# Designing a minibinder for a response regulator

Target, a response regulator transcription factor from a Deltaproteobacteria bacterium: MSERDPPSGAERLGVVIVEEHPARRLGRAAALSARWRVLALESADTLSRVQRAERPALVLLSVDPAHPGAATRAAQRAKTELSPPRVGLLCHGRVDDPAALVLGCGADGWLGGEVNEATLNAWVAQVMRGERPITQDPAPRRGLLGRLWGR

Starting binder: MNPYKKVEANIEVEKDGRKMIIYAYPYKGSKDLYWHFIYKNTIIEQKLTEDPNSPEGIKEAEDIAKIILDFFAKLEQ

Predicted starting complex, target first:
């Protein structure tokens, strides 16, 4: 007789990704799927139901750098569940003060800028270990002038 | 524990030796249905725009699945 529900832990989702952009959604999911079971959602509409049913270890929320509030509010909501997941913020771009956003919504990390597979996986591993990595590409340098006056 | 109702459609798409399983999921307490595209450790969720049991809905799912499988084929080269 087949088991009706999967056993906890062995078949549990590791990572839930929320990303509206189809190519980013697929790319991020594929990058993480070598190491984790991944469910990639188009929007946060189903997130609370997914959290209750699957109890993921990590939720990754995409941030629009021009309008970060949607992602930070979703992070706050994700953290209101009993035994909440860790919550990471992924920004395809840059913001002025990612640490302030992370602190303000209770997220467990920030990764901003262009992200390759190795960088994403290393950062996720840090979040999963209970670290709060806040990583964003630095502003471009401008040669000598940039070094002297770019502060 | 699985919060999803049993799927209304179960479609298999194969391309170049890669197989994807597709389900249409109604969330409990929601009027919206979602496609789940399942390949290895990955599930991609996308909201339906067509009846999953109509020719149009099935074509929608199959077209999206082939795009996803092409992406994985390029990655897995």
């Amino acid at each position: 007789m087949s088991e009706r529900d999967p056993p906890s832990g062995a078949e549990r989702l590791g990572v839930v990704i929320v990303e509206e952009h189809p190519a980013r959604r697929l790319g991020r999911a594929a990058a993480l799927s070598a190491r984790w079971r991944v469910l990639a959602l188009e929007s946060a509409d189903t997130l609370s139901r997914v959290q209750r049913a699957e109890r993921p270890a990590l939720v990754l929320l995409s941030v629009d750098p021009a309008h970060p509030g949607a992602a930070t509010r979703a992070a706050q909501r994700a953290k209101t569940e009993l035994s909440p997941p860790r919550v990471g913020l992924l920004c395809h771009g840059r913001v002025d003060d990612p640490a302030a956003l992370v602190l303000g919504c209770g997220a467990d990390g920030w990764l901003g800028g262009e992200v390759n597979e190795a960088t994403l996986n290393a950062w996720v591993a840090q979040v999963m270990r209970g670290e709060r990595p806040i990583t964003q590409d630095p502003a471009p340098r401008r040669g000598l002038l940039g070094r002297l006056w770019g502060r | 524990m699985n919060p999803y109702k049993k799927v209304e459609a179960n479609i298999e798409v194969e391309k170049d030796g890669r197989k994807m399983i597709i389900y249409a999921y109604p969330y409990k307490g929601s009027k919206d249905l979602y496609w789940h595209f399942i390949y290895k450790n990955t599930i991609i969720e996308q909201k339906l725009t067509e009846d999953p049991n109509s020719p149009e809905g099935i074509k929608e799912a199959e077209d999206i699945a082939k795009i996803i499988l092409d992406f994985f084929a390029k990655l897995e080269q």

The site is a target strand flanked by helices. The binder's fourth strand and the loop before it form backbone hydrogen bonds with target V38 and A40. On one side, the binder's helix rests on target L26, G27 and A30. On the other, its sheet and N-terminal loop meet target T46, R49, V50 and A53.

All structures and binding effects here are computed, and none has been checked by experiment. Each design edits the incumbent, the best binder so far, and is compared with it. Edits carry forward only when a design becomes the incumbent. Residues belong to the binder unless marked as the target's.

## The paired strand and its flanks

What follows from N to V at position 41 with E to P at position 45?

Prediction: The design scores far below the incumbent, and no reliable pose emerges. N41 and E45 originally pair with the backbone of target V38 and A40. Proline lacks an amide hydrogen and may disrupt this pairing, though the edits are not tested separately.

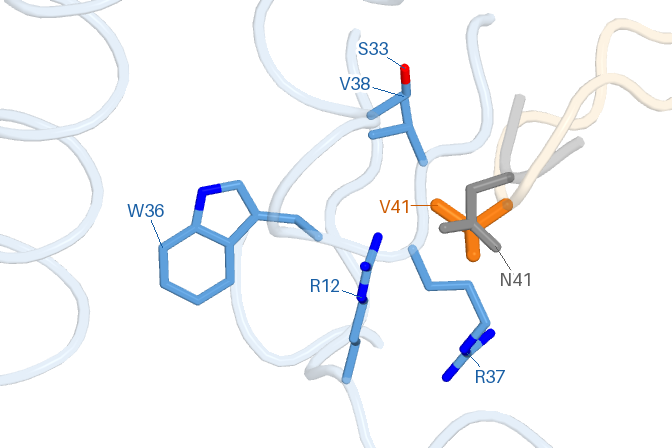
N to V at position 41, with the old side chain gray, the new one orange, and target residues including S33, R37 and V38 blue. Only one of the repeated predictions is pictured each time, with dashes for its possible hydrogen bonds; a bond that most other predictions lack is treated as absent in the text.

How does E to K at position 45 fare with F to L at position 71?

Prediction: Predicted affinity falls sharply, and the binder's placement becomes uncertain. In the incumbent, E45 hydrogen-bonds to target T46, while F71 in the helix covers target L26 and G27. Either edit could be responsible.

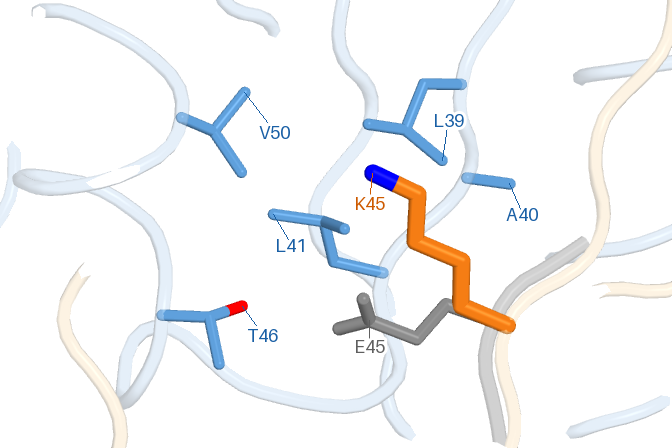
E to K at position 45, overlaid on the earlier pose, near target L41 and T46.

What about P to Q at position 3, Y to W at position 27 and F to L at position 71?

Prediction: The combination is predicted to be very damaging. Q3 loses proline's contact with target A53, W27 keeps target T46 and V50 but loses R49, and L71 trades target G27 for A30. The whole binder shifts, obscuring each edit's share.

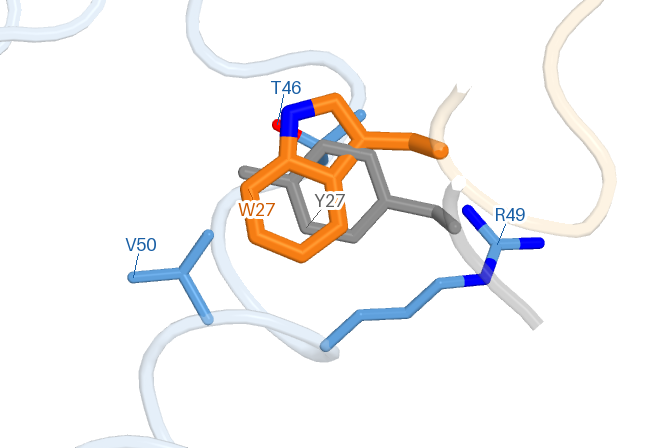
Y to W at position 27, with target T46, R49 and V50.

What does I to T at position 44 do?

Prediction: The design is far inferior by the score and has no dependable pose. I44, on the fourth strand, lies against target L26. Smaller, polar threonine probably suits that hydrophobic surface poorly.

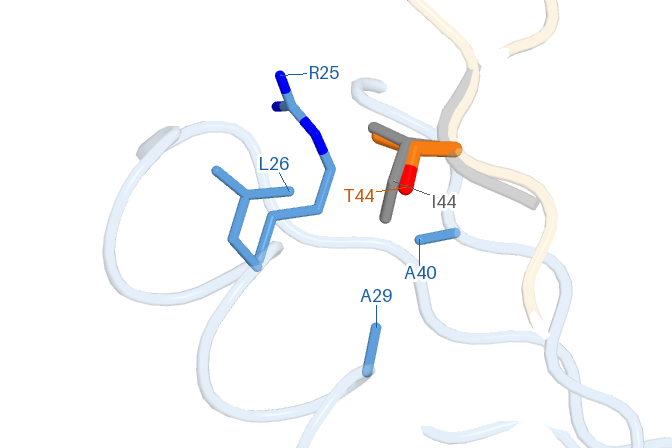
I to T at position 44, with target R25, L26, A29 and A40.

How do Y to H at position 27 and N to G at position 41 fare?

Prediction: The pair is predicted to be harmful. H27, on the second strand, retains target T46 but loses R49 and V50. G41 gives up hydrogen bonds to target S33 and V38. Both losses may contribute.

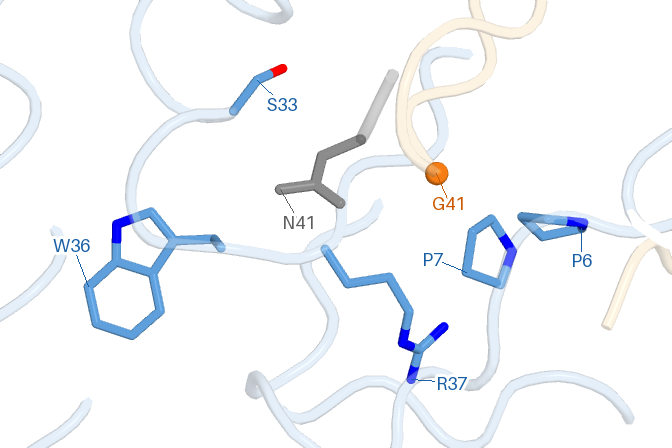
N to G at position 41, near target S33, W36 and R37.

## The loops and the helix

Does P to I at position 3 matter?

Prediction: The edit is predicted to be harmless, and the incumbent stays. This loop residue swaps contact with target A53 for E54, apparently an even exchange.

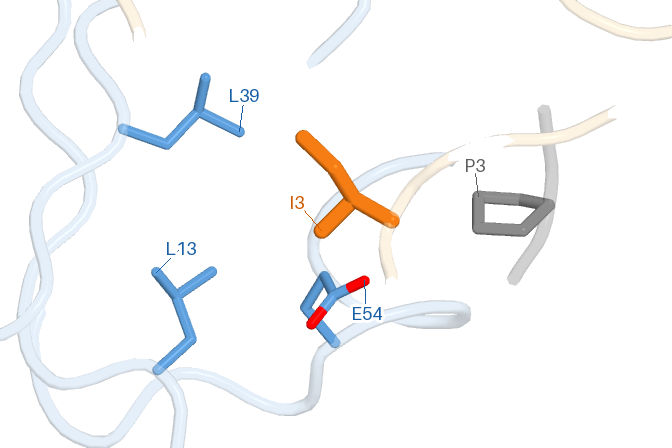
P to I at position 3, with the old binder overlaid on the new pose, near target L13, L39 and E54.

What comes of Q to M at position 46 with F to Y at position 72?

Prediction: Predicted affinity falls steeply. Position 46 only grazes target R25 and E42 either way. Y72 keeps target A30 but leaves L26 for S33, suggesting that its hydroxyl fits the hydrophobic patch poorly, although M46 cannot be ruled out.

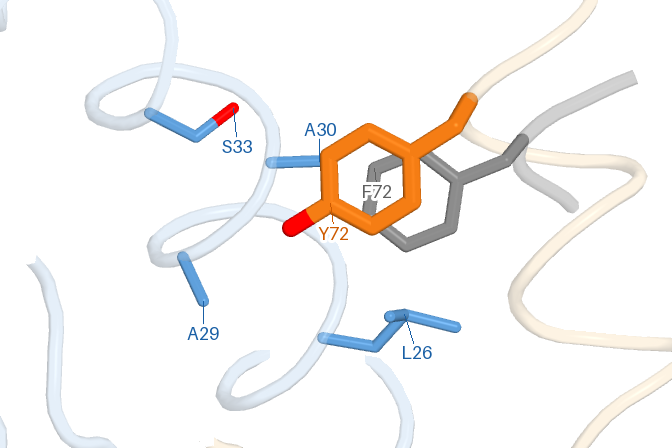
F to Y at position 72, with target L26, A29, A30 and S33.

What does S to D at position 30 do?

Prediction: The edit is predicted to be advantageous, and this design becomes the incumbent. Serine in this loop hardly reaches target R49, whereas aspartate lies against it and forms a salt bridge. That charge pairing likely explains the gain, perhaps helped by a new hydrogen bond from Y4 to target E54.

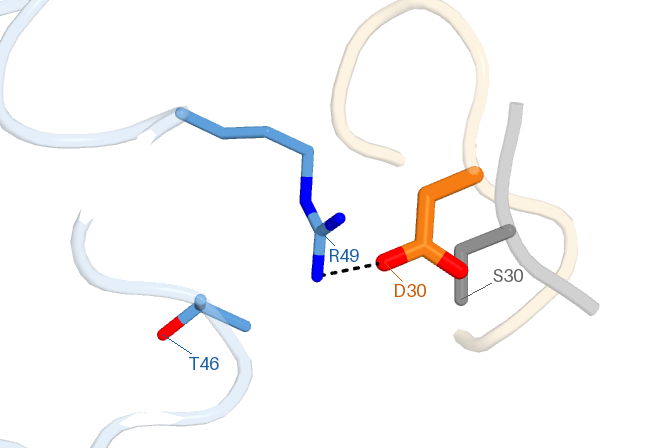
S to D at position 30, with target T46 and R49.

## The sheet and its neighbors

How does E to A at position 45 fare with F to L at position 71?

Prediction: The design scores far below the incumbent. A45 keeps the backbone bond to target A40 but loses the contacts with target L41 and T46. L71 loses target G27 and the binder shifts, so preserving that backbone bond appears insufficient.

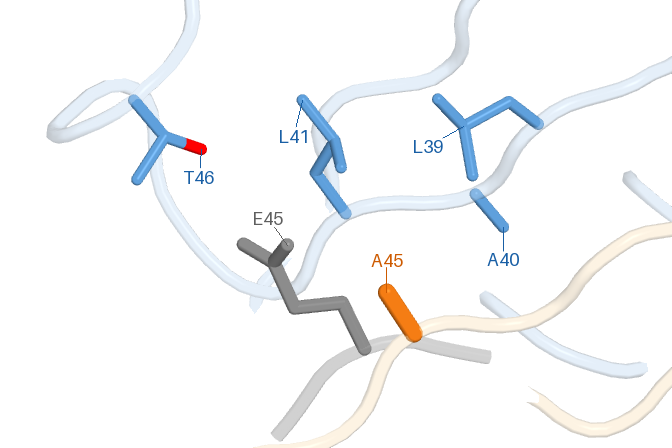
E to A at position 45, with target L39, A40, L41 and T46.

What about Y to F at position 27 with H to V at position 36?

Prediction: Together they are predicted to be very harmful. F27 retains target R49 but loses T46 and V50, and V36 loses a faint contact with target L39. The salt bridge from D30 to target R49 also disappears, which may add to the cost.

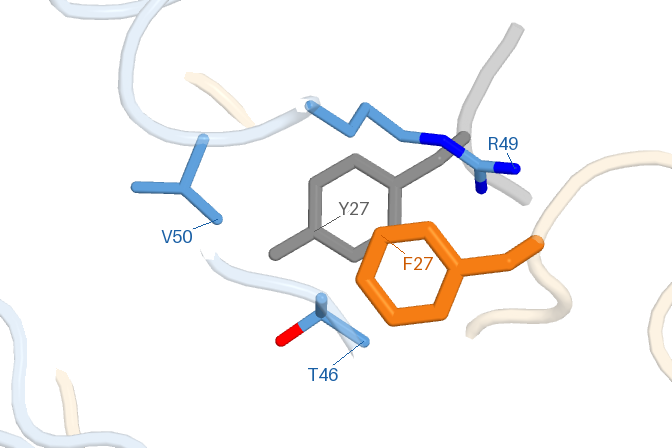
Y to F at position 27, with target T46, R49 and V50.

What follows from T to W at position 42 and I to K at position 43?

Prediction: Predicted affinity falls a long way, with no trustworthy pose. In the incumbent, T42 hydrogen-bonds to target S33, while I43 pairs with the target strand and touches its L39. Added bulk or charge may disturb this close fit.

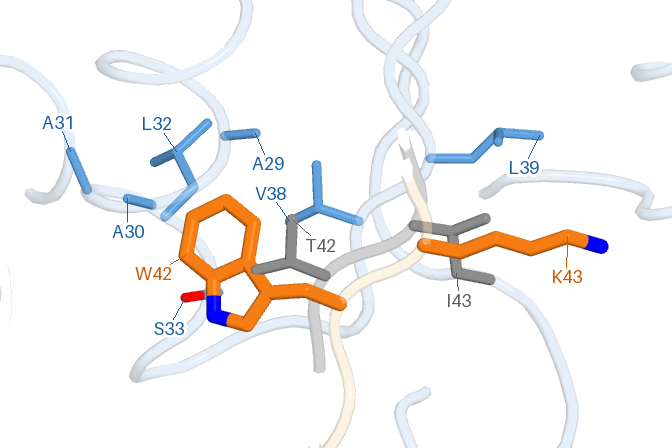
T to W at position 42 and I to K at position 43, overlaid on the earlier pose, near target S33, V38 and L39.

How do P to V at position 3 and I to K at position 44 fare?

Prediction: The design is far inferior by the score and cannot be placed reliably. Beforehand, P3 touches target A53 and E54, and I44 touches target L26. Since position 3 accepts isoleucine, a charge beside the target leucine is the likelier cause.

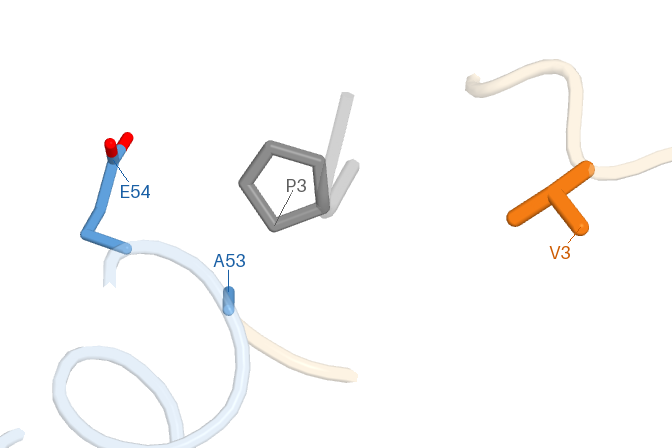
P to V at position 3, overlaid on the earlier pose, with target A53 and E54.

Does I to K at position 38 matter?

Prediction: The edit is predicted to be damaging. Neither residue at this third-strand position holds a target contact, so the effect is presumably indirect. Elsewhere, hydrogen bonds from Y4 to target E54 and from E45 to target T46 disappear.

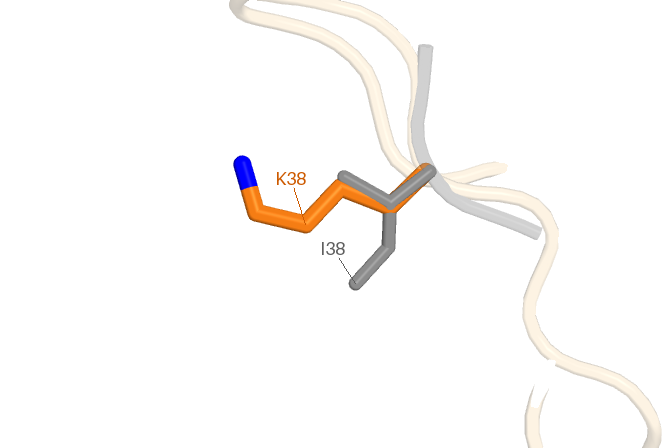
I to K at position 38, with no target residue near enough to draw.

What comes of P to K at position 26 with T to V at position 42?

Prediction: Predicted affinity rises, and both edits enter the incumbent. V42 replaces a hydrogen bond to target S33 with nonpolar packing on target A29, while position 26 remains off the interface. The N-terminal contacts also change: N2 bonds to the backbone of target A53, Y4 trades target E54 for R52, and K5 forms a salt bridge with target E54. Either edit could underlie the gain.

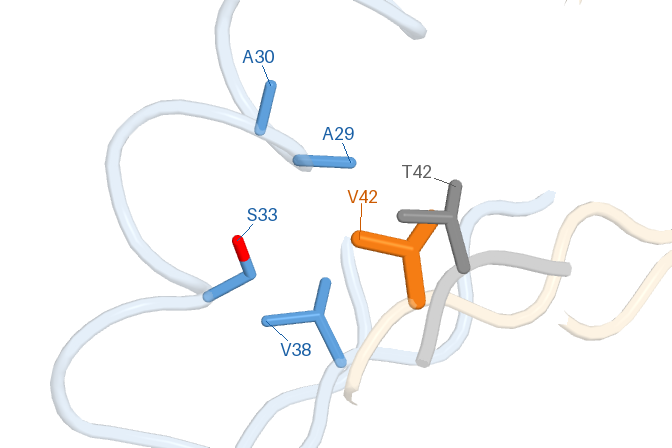
T to V at position 42, with target A29, A30, S33 and V38.

What about Y to V at position 25, I to K at position 38 and E to Q at position 45?

Prediction: The design scores above the incumbent and replaces it, carrying all three edits. V25 loses contact with target P6, K38 stays off the interface, and Q45 preserves glutamate's contacts with target A40, L41 and T46. The backbone of G29 gains a hydrogen bond to target R49. The edited residues' own contacts do not explain the gain, and K38 alone is predicted to be harmful in the earlier incumbent.

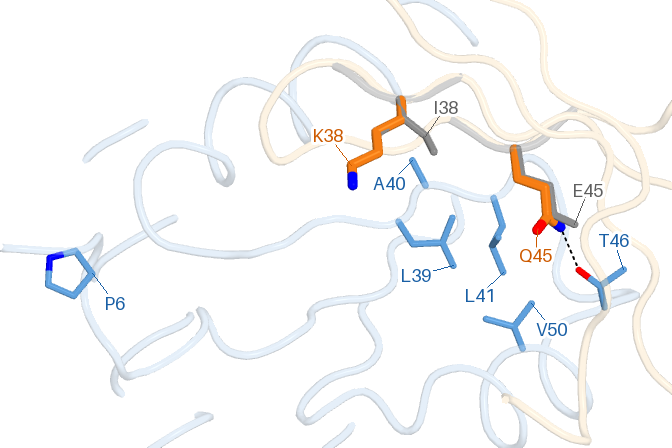
E to Q at position 45 and I to K at position 38, with target residues including A40, L41 and T46.

How do I to M at position 44 and Q to E at position 46 fare?

Prediction: The design scores about level with the incumbent, which stays. M44 keeps target L26 and adds R25 and A40. E46 turns a glancing contact with target R25 into a salt bridge but sits near the negative target E42. That repulsion, and the lost bond from K47 to target E42, may offset the gains.

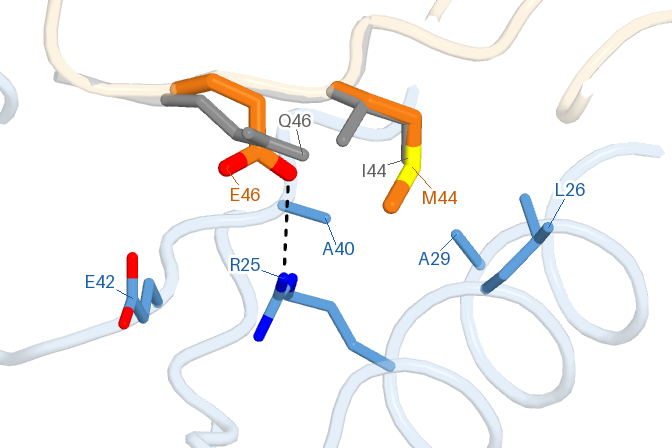
I to M at position 44 and Q to E at position 46, near target R25, L26 and E42.

What follows from V to L at position 42, I to L at position 44 and F to Y at position 72?

Prediction: The design is inferior by the score. Each position keeps its contacts, while L42 adds target V38, L44 adds target A40, and Y72 hydrogen-bonds to target S33. However, N2 and Y4 lose their hold around target R52 and A53, which may outweigh these additions.

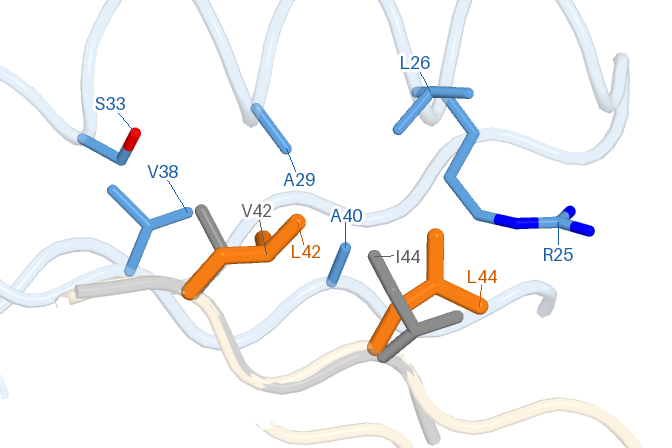
V to L at position 42 and I to L at position 44, near target L26, A29, V38 and A40.

## The loop before the paired strand

What comes of N to R at position 41 with F to A at position 71?

Prediction: The pair is predicted to be tolerated, without displacing the incumbent. R41 keeps the bonds to target S33 and V38 and adds others to the backbone of target A34 and R35. A71 loses target A30 and scarcely reaches L26, so gains and losses may cancel.

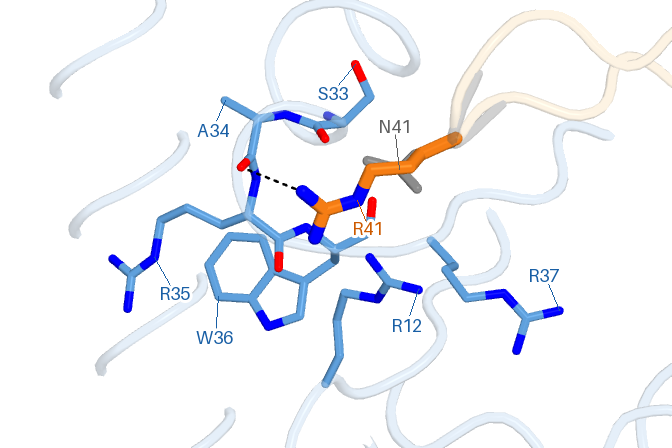
N to R at position 41, near target S33, A34 and R35.

How do Y to L at position 4 and N to D at position 41 fare?

Prediction: Predicted affinity is essentially unchanged, and the incumbent stays. Like tyrosine, L4 rests on target R52 and A53. D41 still pairs with target V38 and exchanges the hydrogen bond to target S33 for a salt bridge with target R12, plausibly an even trade.

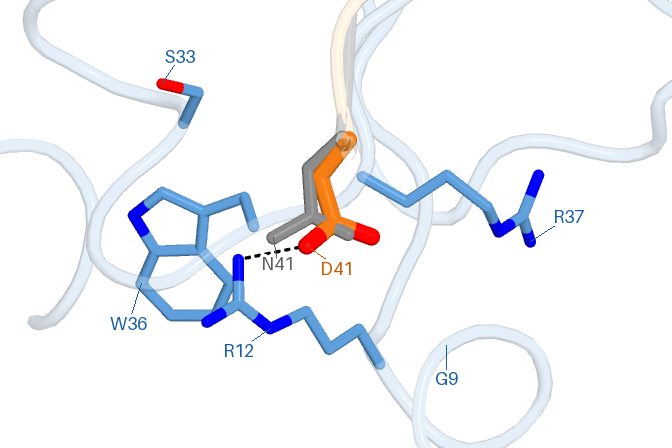
N to D at position 41, near target R12, S33 and R37.

## The whole interface

The best design overall: MNPYKKVEANIEVEKDGRKMIIYAVKYKGDKDLYWHFKYKNVIIQQKLTEDPNSPEGIKEAEDIAKIILDFFAKLEQ

It scores far above the start and has a confidently predicted interface. It carries Y to V at position 25, P to K at position 26, S to D at position 30, I to K at position 38, T to V at position 42 and E to Q at position 45. Only D30 shows its predicted benefit as a lone edit.

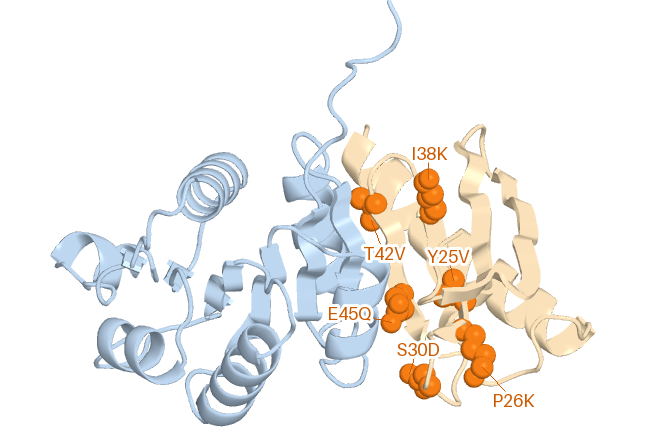
The final complex, with the target pale blue, the binder pale orange, and side chains that differ from the start as orange spheres.

The predictions favor a binder that extends the target's sheet, pairing positions 41, 43 and 45 with target V38 and A40. Along this stretch they favor a polar residue at 41 (N, or R or D in the combinations tried), valine at 42, isoleucine at 43, and glutamine or glutamate at 45 to reach target L41 and T46. Target L26 and A30 call for hydrophobic cover from I44, I68, F71 and F72, although designs with M44 or A71 hold level. On the opposite flank, the predictions favor Y27 against target R49 and V50, an acidic D30 beside target R49, and N-terminal contacts with target R52, A53 and E54.

The clearest thing to avoid is a strongly polar or charged side chain at 44. Designs that replace Y27, put tyrosine at 72, place proline, lysine or alanine at 45, or combine W42 with K43 also score lower, though those warnings all rest on combined edits.